Target, a MORN repeat variant from Bacteroidota: MESFLLKGENGYIKVELEQVFDFPNGTSHWGGYDVKTNIEIKSGNFKVNSSFYTSTGEIYLFYNSLKEKNNLLSGQVFYKNHEENTLITLTYDDLGHIVVEGTFSEENQFSNNLDFEFHTDQSYIKYTIKELETIVNKYGGMTGIKDK

Starting design, an 87-residue minibinder: SDAEEEDERDFQELERALRELFGNDSILLEFLRQLRQMLRNGASGEEMNKLYLEAKKRLFKSRYPESSFEQMRHHFYDFLLRVFSRR

This is the structural model for those sequences.
């Protein structure tokens, strides 16, 4: 089961690919393959254990952006899934430190959501990039693996 | 045109599948009417997705099983894939 971890000193986001649908033959409208995830978020005294839908194409775009901005040590990286209930922003500051912030909303009849923030740096992010690279190597980019 | 005929067939399949899940629910019927208009007017997949998310949010307030929403998701995104692969 593939996964990636955004870890910092006072929080984390862990995303596991619980199920990748129709791999390798049936691609997603949103790029790559449709995915059901397990997500865990810890931020301060708050914790989420839930799921959301994404695509390996959305993960691929996130990987490329994170890799680029981490190499520059500047800018912002955005992740948003197509159902718009998982939003993550990484912001590099003037010293190359990173603020991770965003929102997670439940996909059910209840109005529960978490606004999270935690801080991280390159010593953590290098491992996240490596985990994302493993996912992208397996599932490819926006067109999946058909063009490899 | 052949593309318009295929779009209408894909919409009718979606409509049939969702009515099996939600019956004559007024939220569903409103969603289907608006989606059909968007399809005919050449709306983007992003616009159709926002309509879907709003309808899903309203339907969550009713007492439908989670499996109905899982099936709705599969049918709707399959519809988008078919329509937009032709454009």
């Amino acid at each position: 089961m593939e996964s990636f971890l955004l870890k910092g000193e006072n929080g984390y986001i862990k995303v596991e690919l619980e199920q990748v649908f129709d791999f390798p033959n049936g691609t997603s409208h949103w790029g790559g393959y449709d995915v059901k995830t397990n997500i865990e978020i810890k931020s301060g005294n708050f914790k989420v254990n839930s799921s959301f839908y994404t695509s390996t194409g959305e993960i691929y775009l996130f990987y490329n952006s994170l890799k680029e901005k981490n190499n520059l040590l500047s800018g912002q990286v955005f992740y948003k899934n197509h159902e718009e209930n998982t939003l993550i922003t990484l912001t590099y500051d003037d010293l190359g430190h990173i603020v991770v912030e965003g929102t997670f909303s439940e996909e059910n009849q209840f109005s529960n959501n978490l606004d999270f923030e935690f801080h991280t740096d390159q010593s953590y992010i290098k491992y996240t990039i490596k985990e994302l690279e493993t996912i992208v190597n397996k599932y490819g980019g926006m067109t999946g693996i058909k063009d490899k | 045109s052949d593309a318009e005929e295929e779009d209408e067939r894909d919409f009718q399949e979606l409509e049939r599948a969702l009515r099996e899940l939600f019956g004559n629910d007024s939220i569903l019927l409103e969603f289907l009417r608006q989606l059909r208009q968007m399809l005919r007017n050449g709306a983007s997949g992003e616009e159709m997705n926002k309509l879907y998310l709003e309808a899903k949010k309203r339907l969550f307030k009713s007492r439908y099983p989670e499996s109905s929403f899982e099936q709705m998701r599969h049918h709707f995104y399959d519809f988008l894939l078919r329509v937009f692969s032709r454009r």

The site lay mostly on target loops, with an aromatic patch (His29, Trp30, His82) and an acidic one (Glu83, Glu84, Glu107), plus Lys36 and Tyr53 on strands. The binder met it with helices 3 and 4. All structures and binding changes here were computed, not measured.

Trial 1 combined K50R, E70M, R73Y and L80V. Lys50 had formed a salt bridge with target Glu84, Glu70 had grazed target Tyr53, and Arg73 and Leu80 had rested against target Tyr53 and His29 respectively. Relative to the start, the set greatly weakened the predicted association. Arg50 lost the bridge, although Tyr73 gained a hydrogen bond to target His82 and Val80 still reached His29. Lost charge pairing or reduced hydrophobic bulk may have contributed.

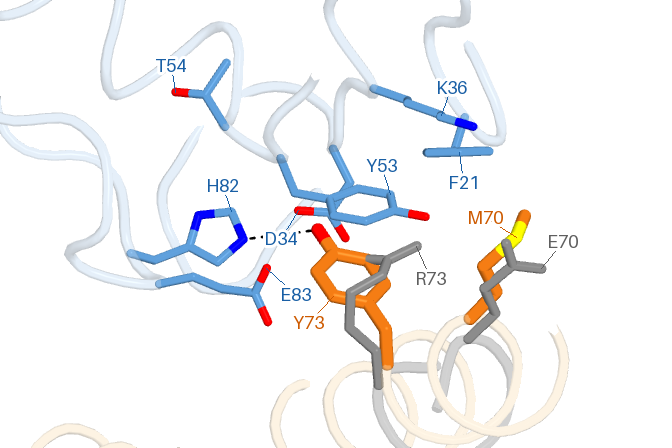
R73Y and E70M near target Lys36, Tyr53, His82 and Glu83, with old side chains gray, new ones orange and target residues blue. Only one of the repeated predictions is pictured each time, with dashes for its possible hydrogen bonds; only those that persist from model to model count as bonds in the text.

Trial 2 made L29M in helix 2, where the binder's leucine had no lasting target contact. The modelled hold on the target was essentially unchanged. Methionine found no partner either, so this conservative swap probably lay outside the interface.

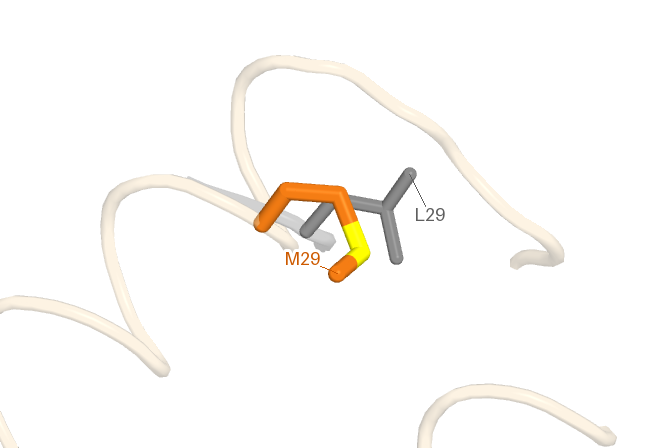
L29M, with no target residue near enough to draw.

Trial 3 introduced F60H, R73N, Y77R and L80N. Phe60 had lain against target Glu107 and Asn108, Tyr77 against target Trp30, His82 and Glu83, and the other two against target Tyr53 and His29. The predicted association deteriorated sharply. The binder could not be placed reliably, perhaps because so much aromatic and hydrophobic surface went at once.

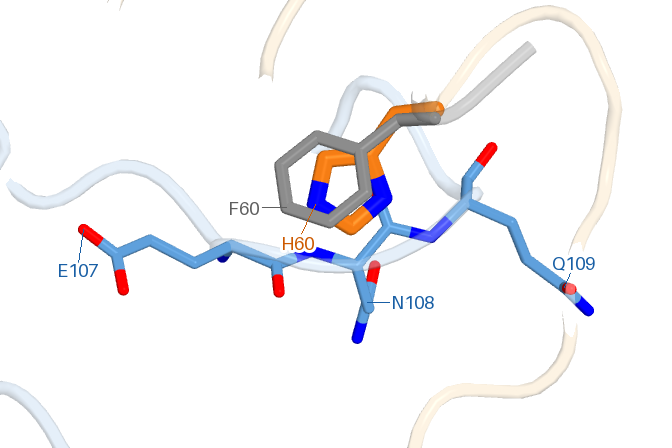
F60H beside target Glu107, Asn108 and Gln109.

Trial 4 paired R16A, at a noncontacting position in helix 1, with F60L, replacing the ring against target Glu107 and Asn108. Computed engagement stayed about level. Leu60 kept the Asn108 contact, suggesting that a ring was dispensable there.

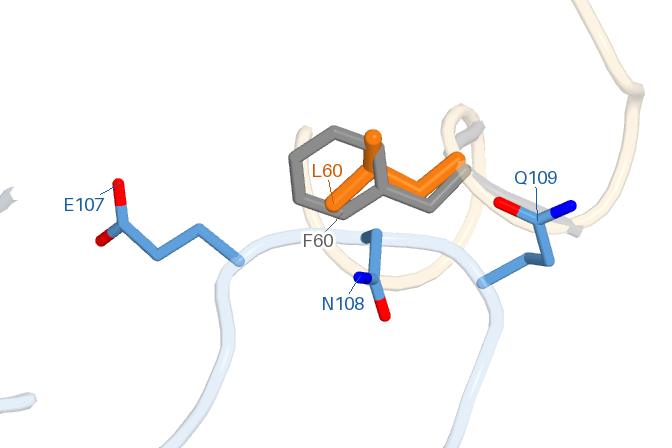
F60L beside target Glu107, Asn108 and Gln109.

Trial 5 made G45S in helix 3, where glycine had no steady partner. The substitution strengthened the predicted association and entered the working design, until then the starting sequence. Ser45 sat against target His29 and hydrogen-bonded to it. A small hydroxyl probably suited the spot because histidine's ring nitrogens can donate or accept such bonds.

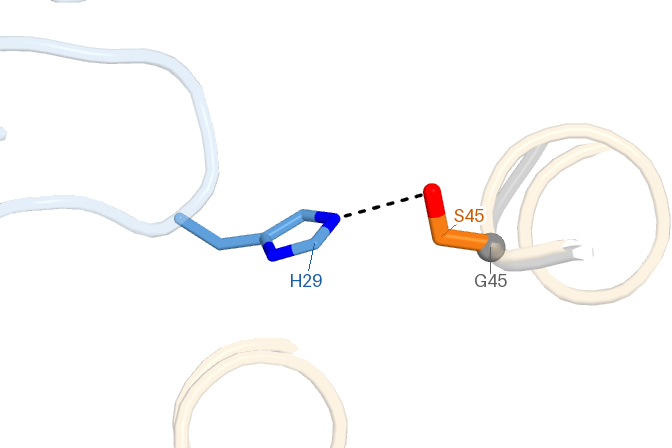
G45S next to target His29.

Trial 6 made L80S, shortening a helix 4 side chain that had leaned on target His29. The modelled hold was far weaker, and no dependable pose emerged. As this was the only substitution, leucine's nonpolar bulk appeared important for seating the binder.

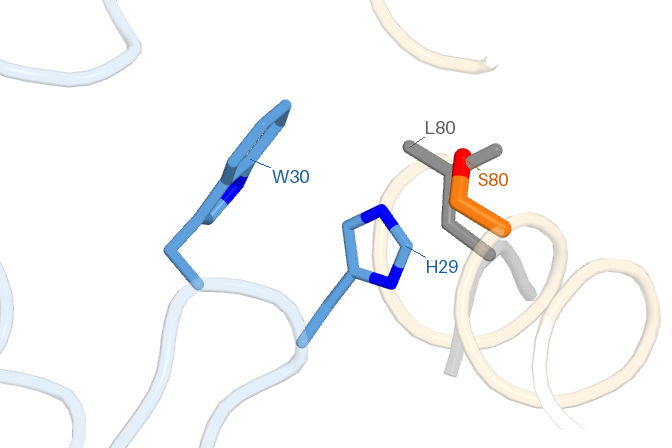
L80S near target His29 and Trp30.

Trial 7 tested R73T. In the working design, Arg73 had lain along target Tyr53 and formed a salt bridge with target Glu83. The predicted association deteriorated badly. Thr73 only brushed Glu83, and the Lys50 bridge to target Glu84 vanished, though Glu70 gained one to target Lys36. Threonine probably lacked the reach and charge this patch favored.

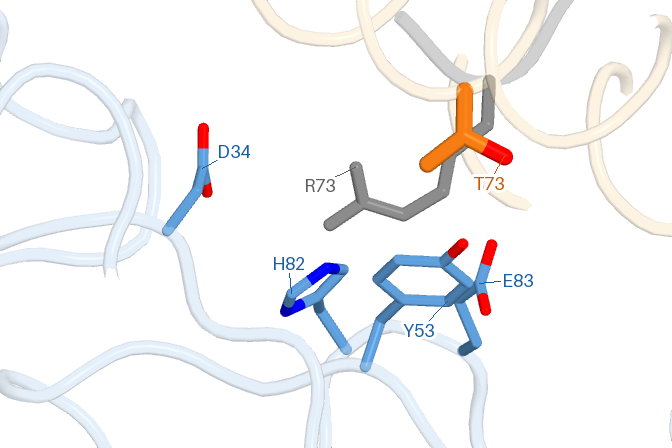
R73T among target Tyr53, His82 and Glu83.

Trial 8 combined Y52K and L81A. Tyr52 had skimmed target Glu83, while Leu81 had pressed on target His29. Computed engagement waned. Lys52 formed a salt bridge with Glu83, but Ala81 scarcely reached His29. The new charge pair may not have repaid the lost packing, although neither substitution was tested alone.

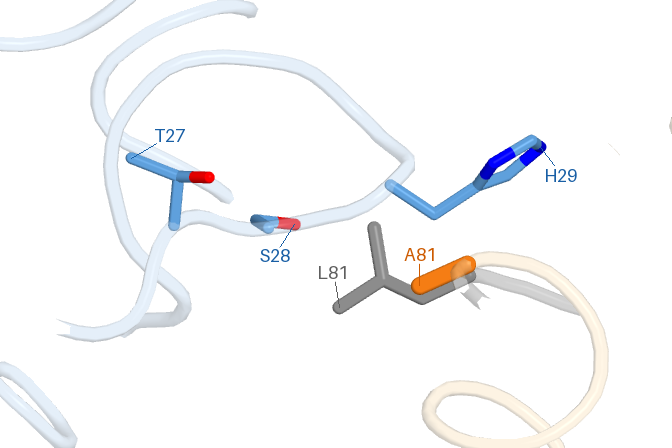
L81A near target Thr27, Ser28 and His29.

Trial 9 made L80N, again replacing the leucine against target His29. Relative to the working design, it greatly weakened the predicted association. Asn80 still lay against His29, so the contacts alone did not explain the drop. Asparagine is branched like leucine but polar, which suggested that hydrophobicity mattered beyond simply touching the ring.

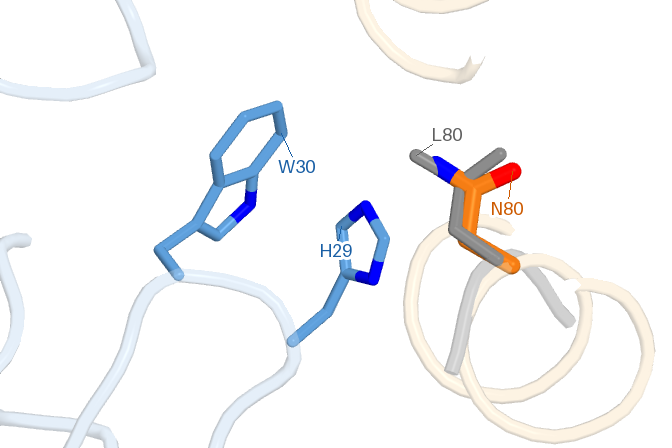
L80N near target His29 and Trp30.

Trial 10 paired R63G with H74R. Arg63, in a loop, had grazed target Gln109, and His74 in helix 4 had no stable contact. The modelled hold was stronger, and both substitutions were carried forward. Their contacts were unchanged and offered no explanation. Glycine might have eased the loop's geometry, or Arg74 might have complemented the acidic site from a distance.

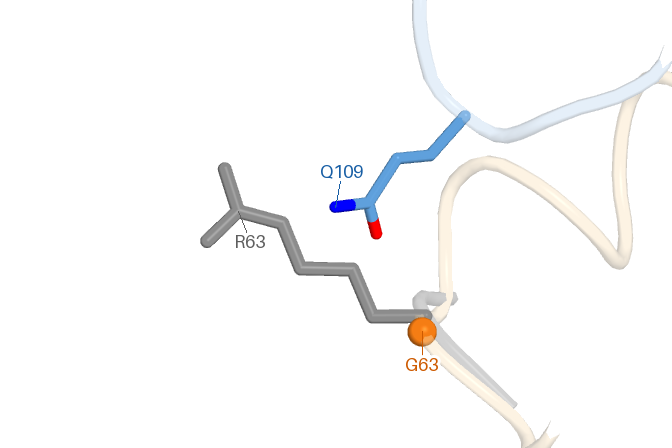
R63G beside target Gln109.

Trial 11 brought N41A, K50Q, E54S and K56R. Asn41 and Glu54 had no steady partners, while Lys50 had bridged to target Glu84 and Lys56 to target Glu83 and Glu107. The predicted association seemed to hold, and the set was not kept. Arg56 preserved both bridges and Gln50 hydrogen-bonded to Glu84, so similar polar contacts probably stood in for the old ones.

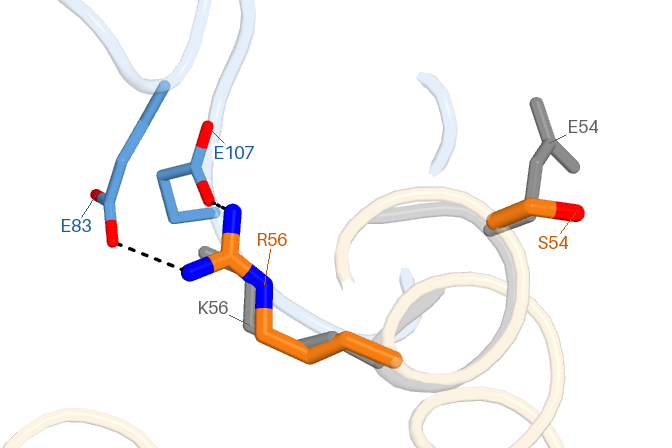
K56R and E54S with target Glu83 and Glu107.

Trial 12 combined K56M, F60L, S62K and D78G. Lys56 had paired with target Glu83 and Glu107, Phe60 had covered target Glu107 and Asn108, and the others had no regular contacts. Computed engagement intensified, and all four joined the working design. Met56 gave up the bridges and Leu60 kept the packing, while Arg73 gained a salt bridge to target Glu107 and Glu70 one to target Lys36. This redistribution of charge pairs may have helped, but no single substitution could be credited.

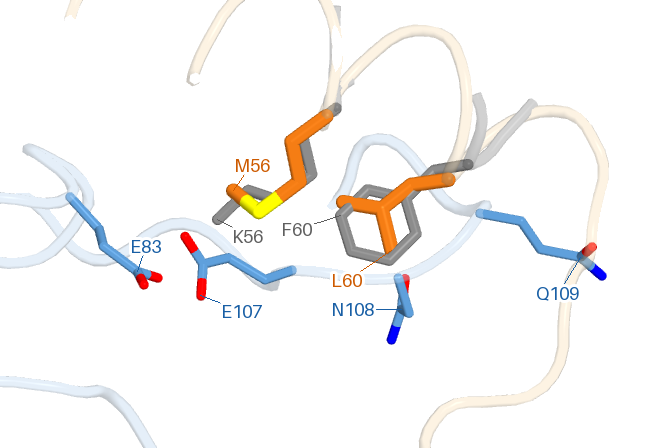
F60L and K56M near target Glu83, Glu107 and Asn108.

Trial 13 made L80Q and L81F. Both leucines had rested on target His29, with Leu80 now also reaching target Trp30. The pair greatly weakened the predicted association. Gln80 retained only His29, Phe81 spread over target Thr27, Ser28 and His29, and Lys61 lost its hydrogen bond to the target Gln109 backbone. Polarity at position 80 was a plausible cause, though the larger ring may also have shifted the binder.

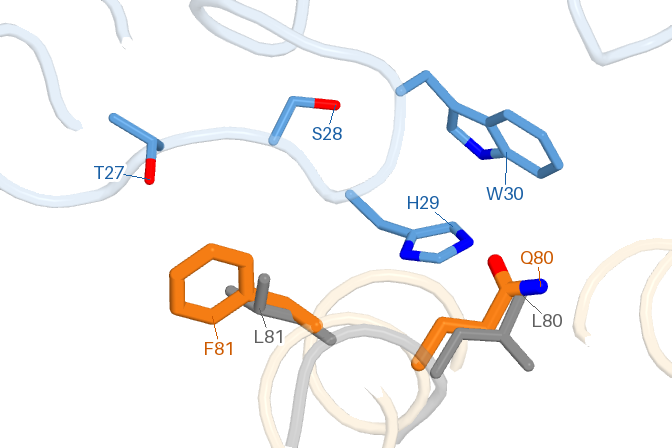
L81F and L80Q along target Thr27, Ser28, His29 and Trp30.

Trial 14 tested L60Y, where leucine had sat against target Glu107 and Asn108. The modelled hold was about the same, so leucine stayed. Tyr60 kept both contacts, although Tyr77 slipped off target Glu83. Position 60 apparently accepted several bulky side chains.

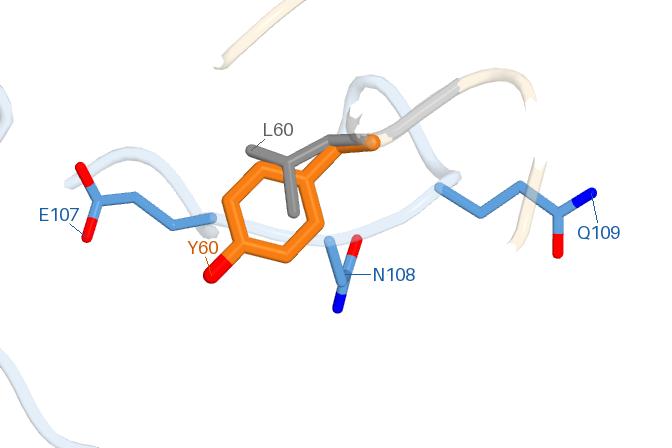
L60Y beside target Glu107, Asn108 and Gln109.

Trial 15 introduced N49H, L53V, L80G and L81S. Asn49 had touched target Trp30 and hydrogen-bonded to the target His82 backbone, Leu53 had lain across target Glu83 and Glu84, and Leu80 and Leu81 had covered target His29. The predicted association deteriorated steeply. His49 lost the backbone bond, Val53 made only glancing contacts, and positions 45, 80 and 81 all let go of His29. Lys57 gained bonds to target Glu83 and Glu84, apparently too little to compensate.

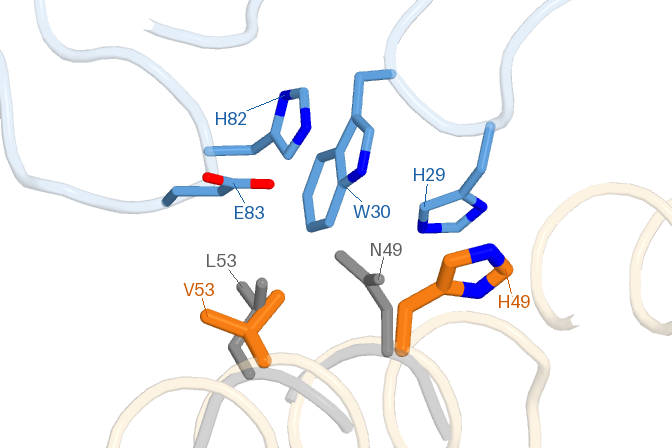
N49H and L53V near target His29, Trp30, His82 and Glu83, with the old binder laid onto the new pose.

Trial 16 made E66Q in helix 4, neutralizing a glutamate with no consistent target contact. Computed engagement persisted much as before, and the working design stood. Gln66 brushed target Glu107 and Asn108, probably too lightly to matter.

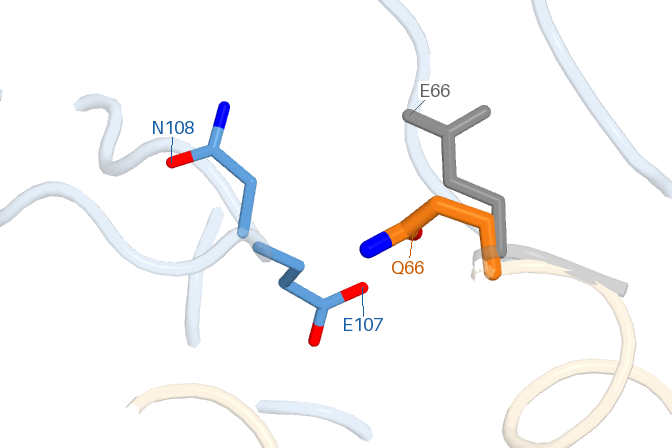
E66Q near target Glu107 and Asn108.

Trial 17 paired M56I with F84M. Met56 had skimmed target Glu83 and Glu107, and Phe84 had rested on target His29. Together they greatly weakened the predicted association. Ile56 lost touch with the target and Tyr77 left target Glu83, while Met84 still met His29. Losing the aromatic ring may have hurt, as may placing a beta-branched residue in helix 3.

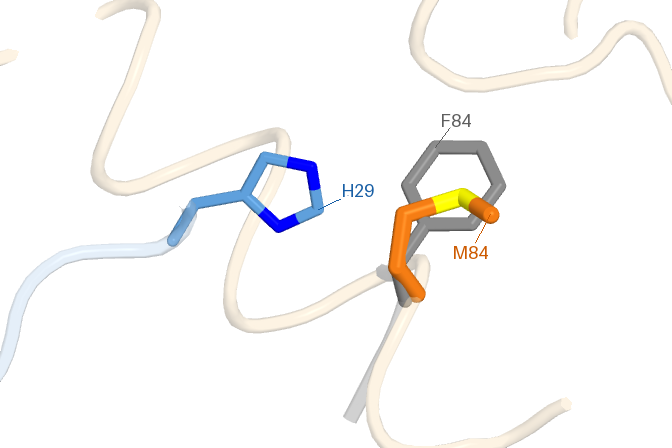
F84M next to target His29.

Trial 18 tested K50Q alone, replacing the lysine that bridged to target Glu84. The modelled hold was essentially unchanged, and lysine stayed. Gln50 hydrogen-bonded to the same glutamate, suggesting that a neutral donor sufficed.

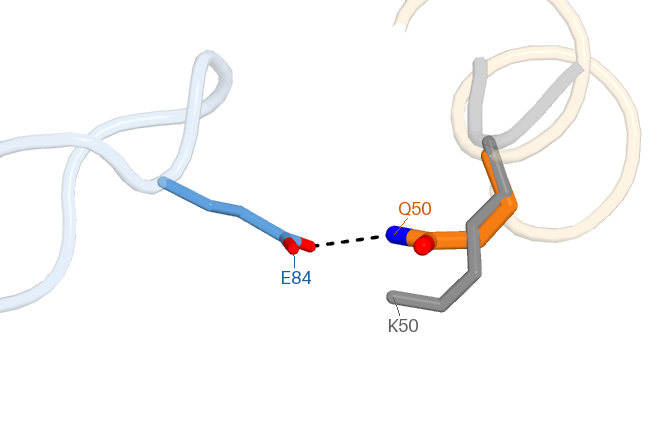
K50Q next to target Glu84.

The best design came from trial 12, carried G45S, K56M, F60L, S62K, R63G, H74R and D78G, and was predicted to bind far better than the start.

Final sequence: SDAEEEDERDFQELERALRELFGNDSILLEFLRQLRQMLRNGASSEEMNKLYLEAMKRLLKKGYPESSFEQMRRHFYGFLLRVFSRR

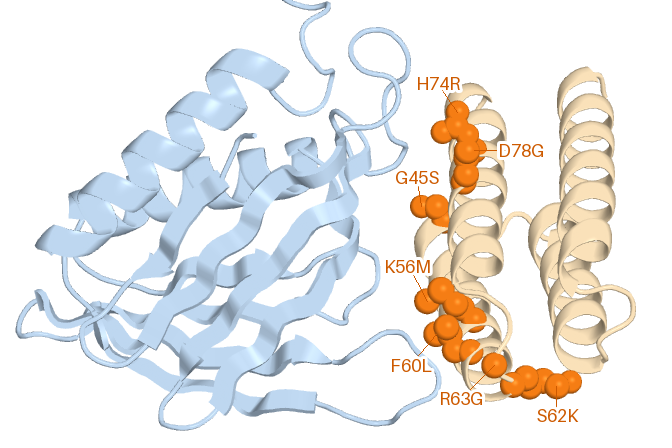
The final complex, with the target pale blue, the binder pale orange and side chains that differ from the start as orange spheres.

The predictions favored a binder that surrounded target His29, with a small hydrogen-bonding serine at 45 and hydrophobic side chains at 80, 81 and 84. The evidence was firmest for Ser45 and Leu80, since Leu81 and Phe84 changed only in combinations. At the acidic patch, they favored a long, positive arginine at 73. Asn49, Leu53 and Tyr77 supplied further contacts across target Trp30 and the His82 to Glu84 stretch, though none was tested alone.

There was more freedom at binder position 60, which accepted phenylalanine, leucine or tyrosine, and at 50, which accepted lysine or glutamine. The predictions argued against small or polar residues at 80, shortening Arg73, and giving up packing around target His29, even when a new salt bridge appeared elsewhere.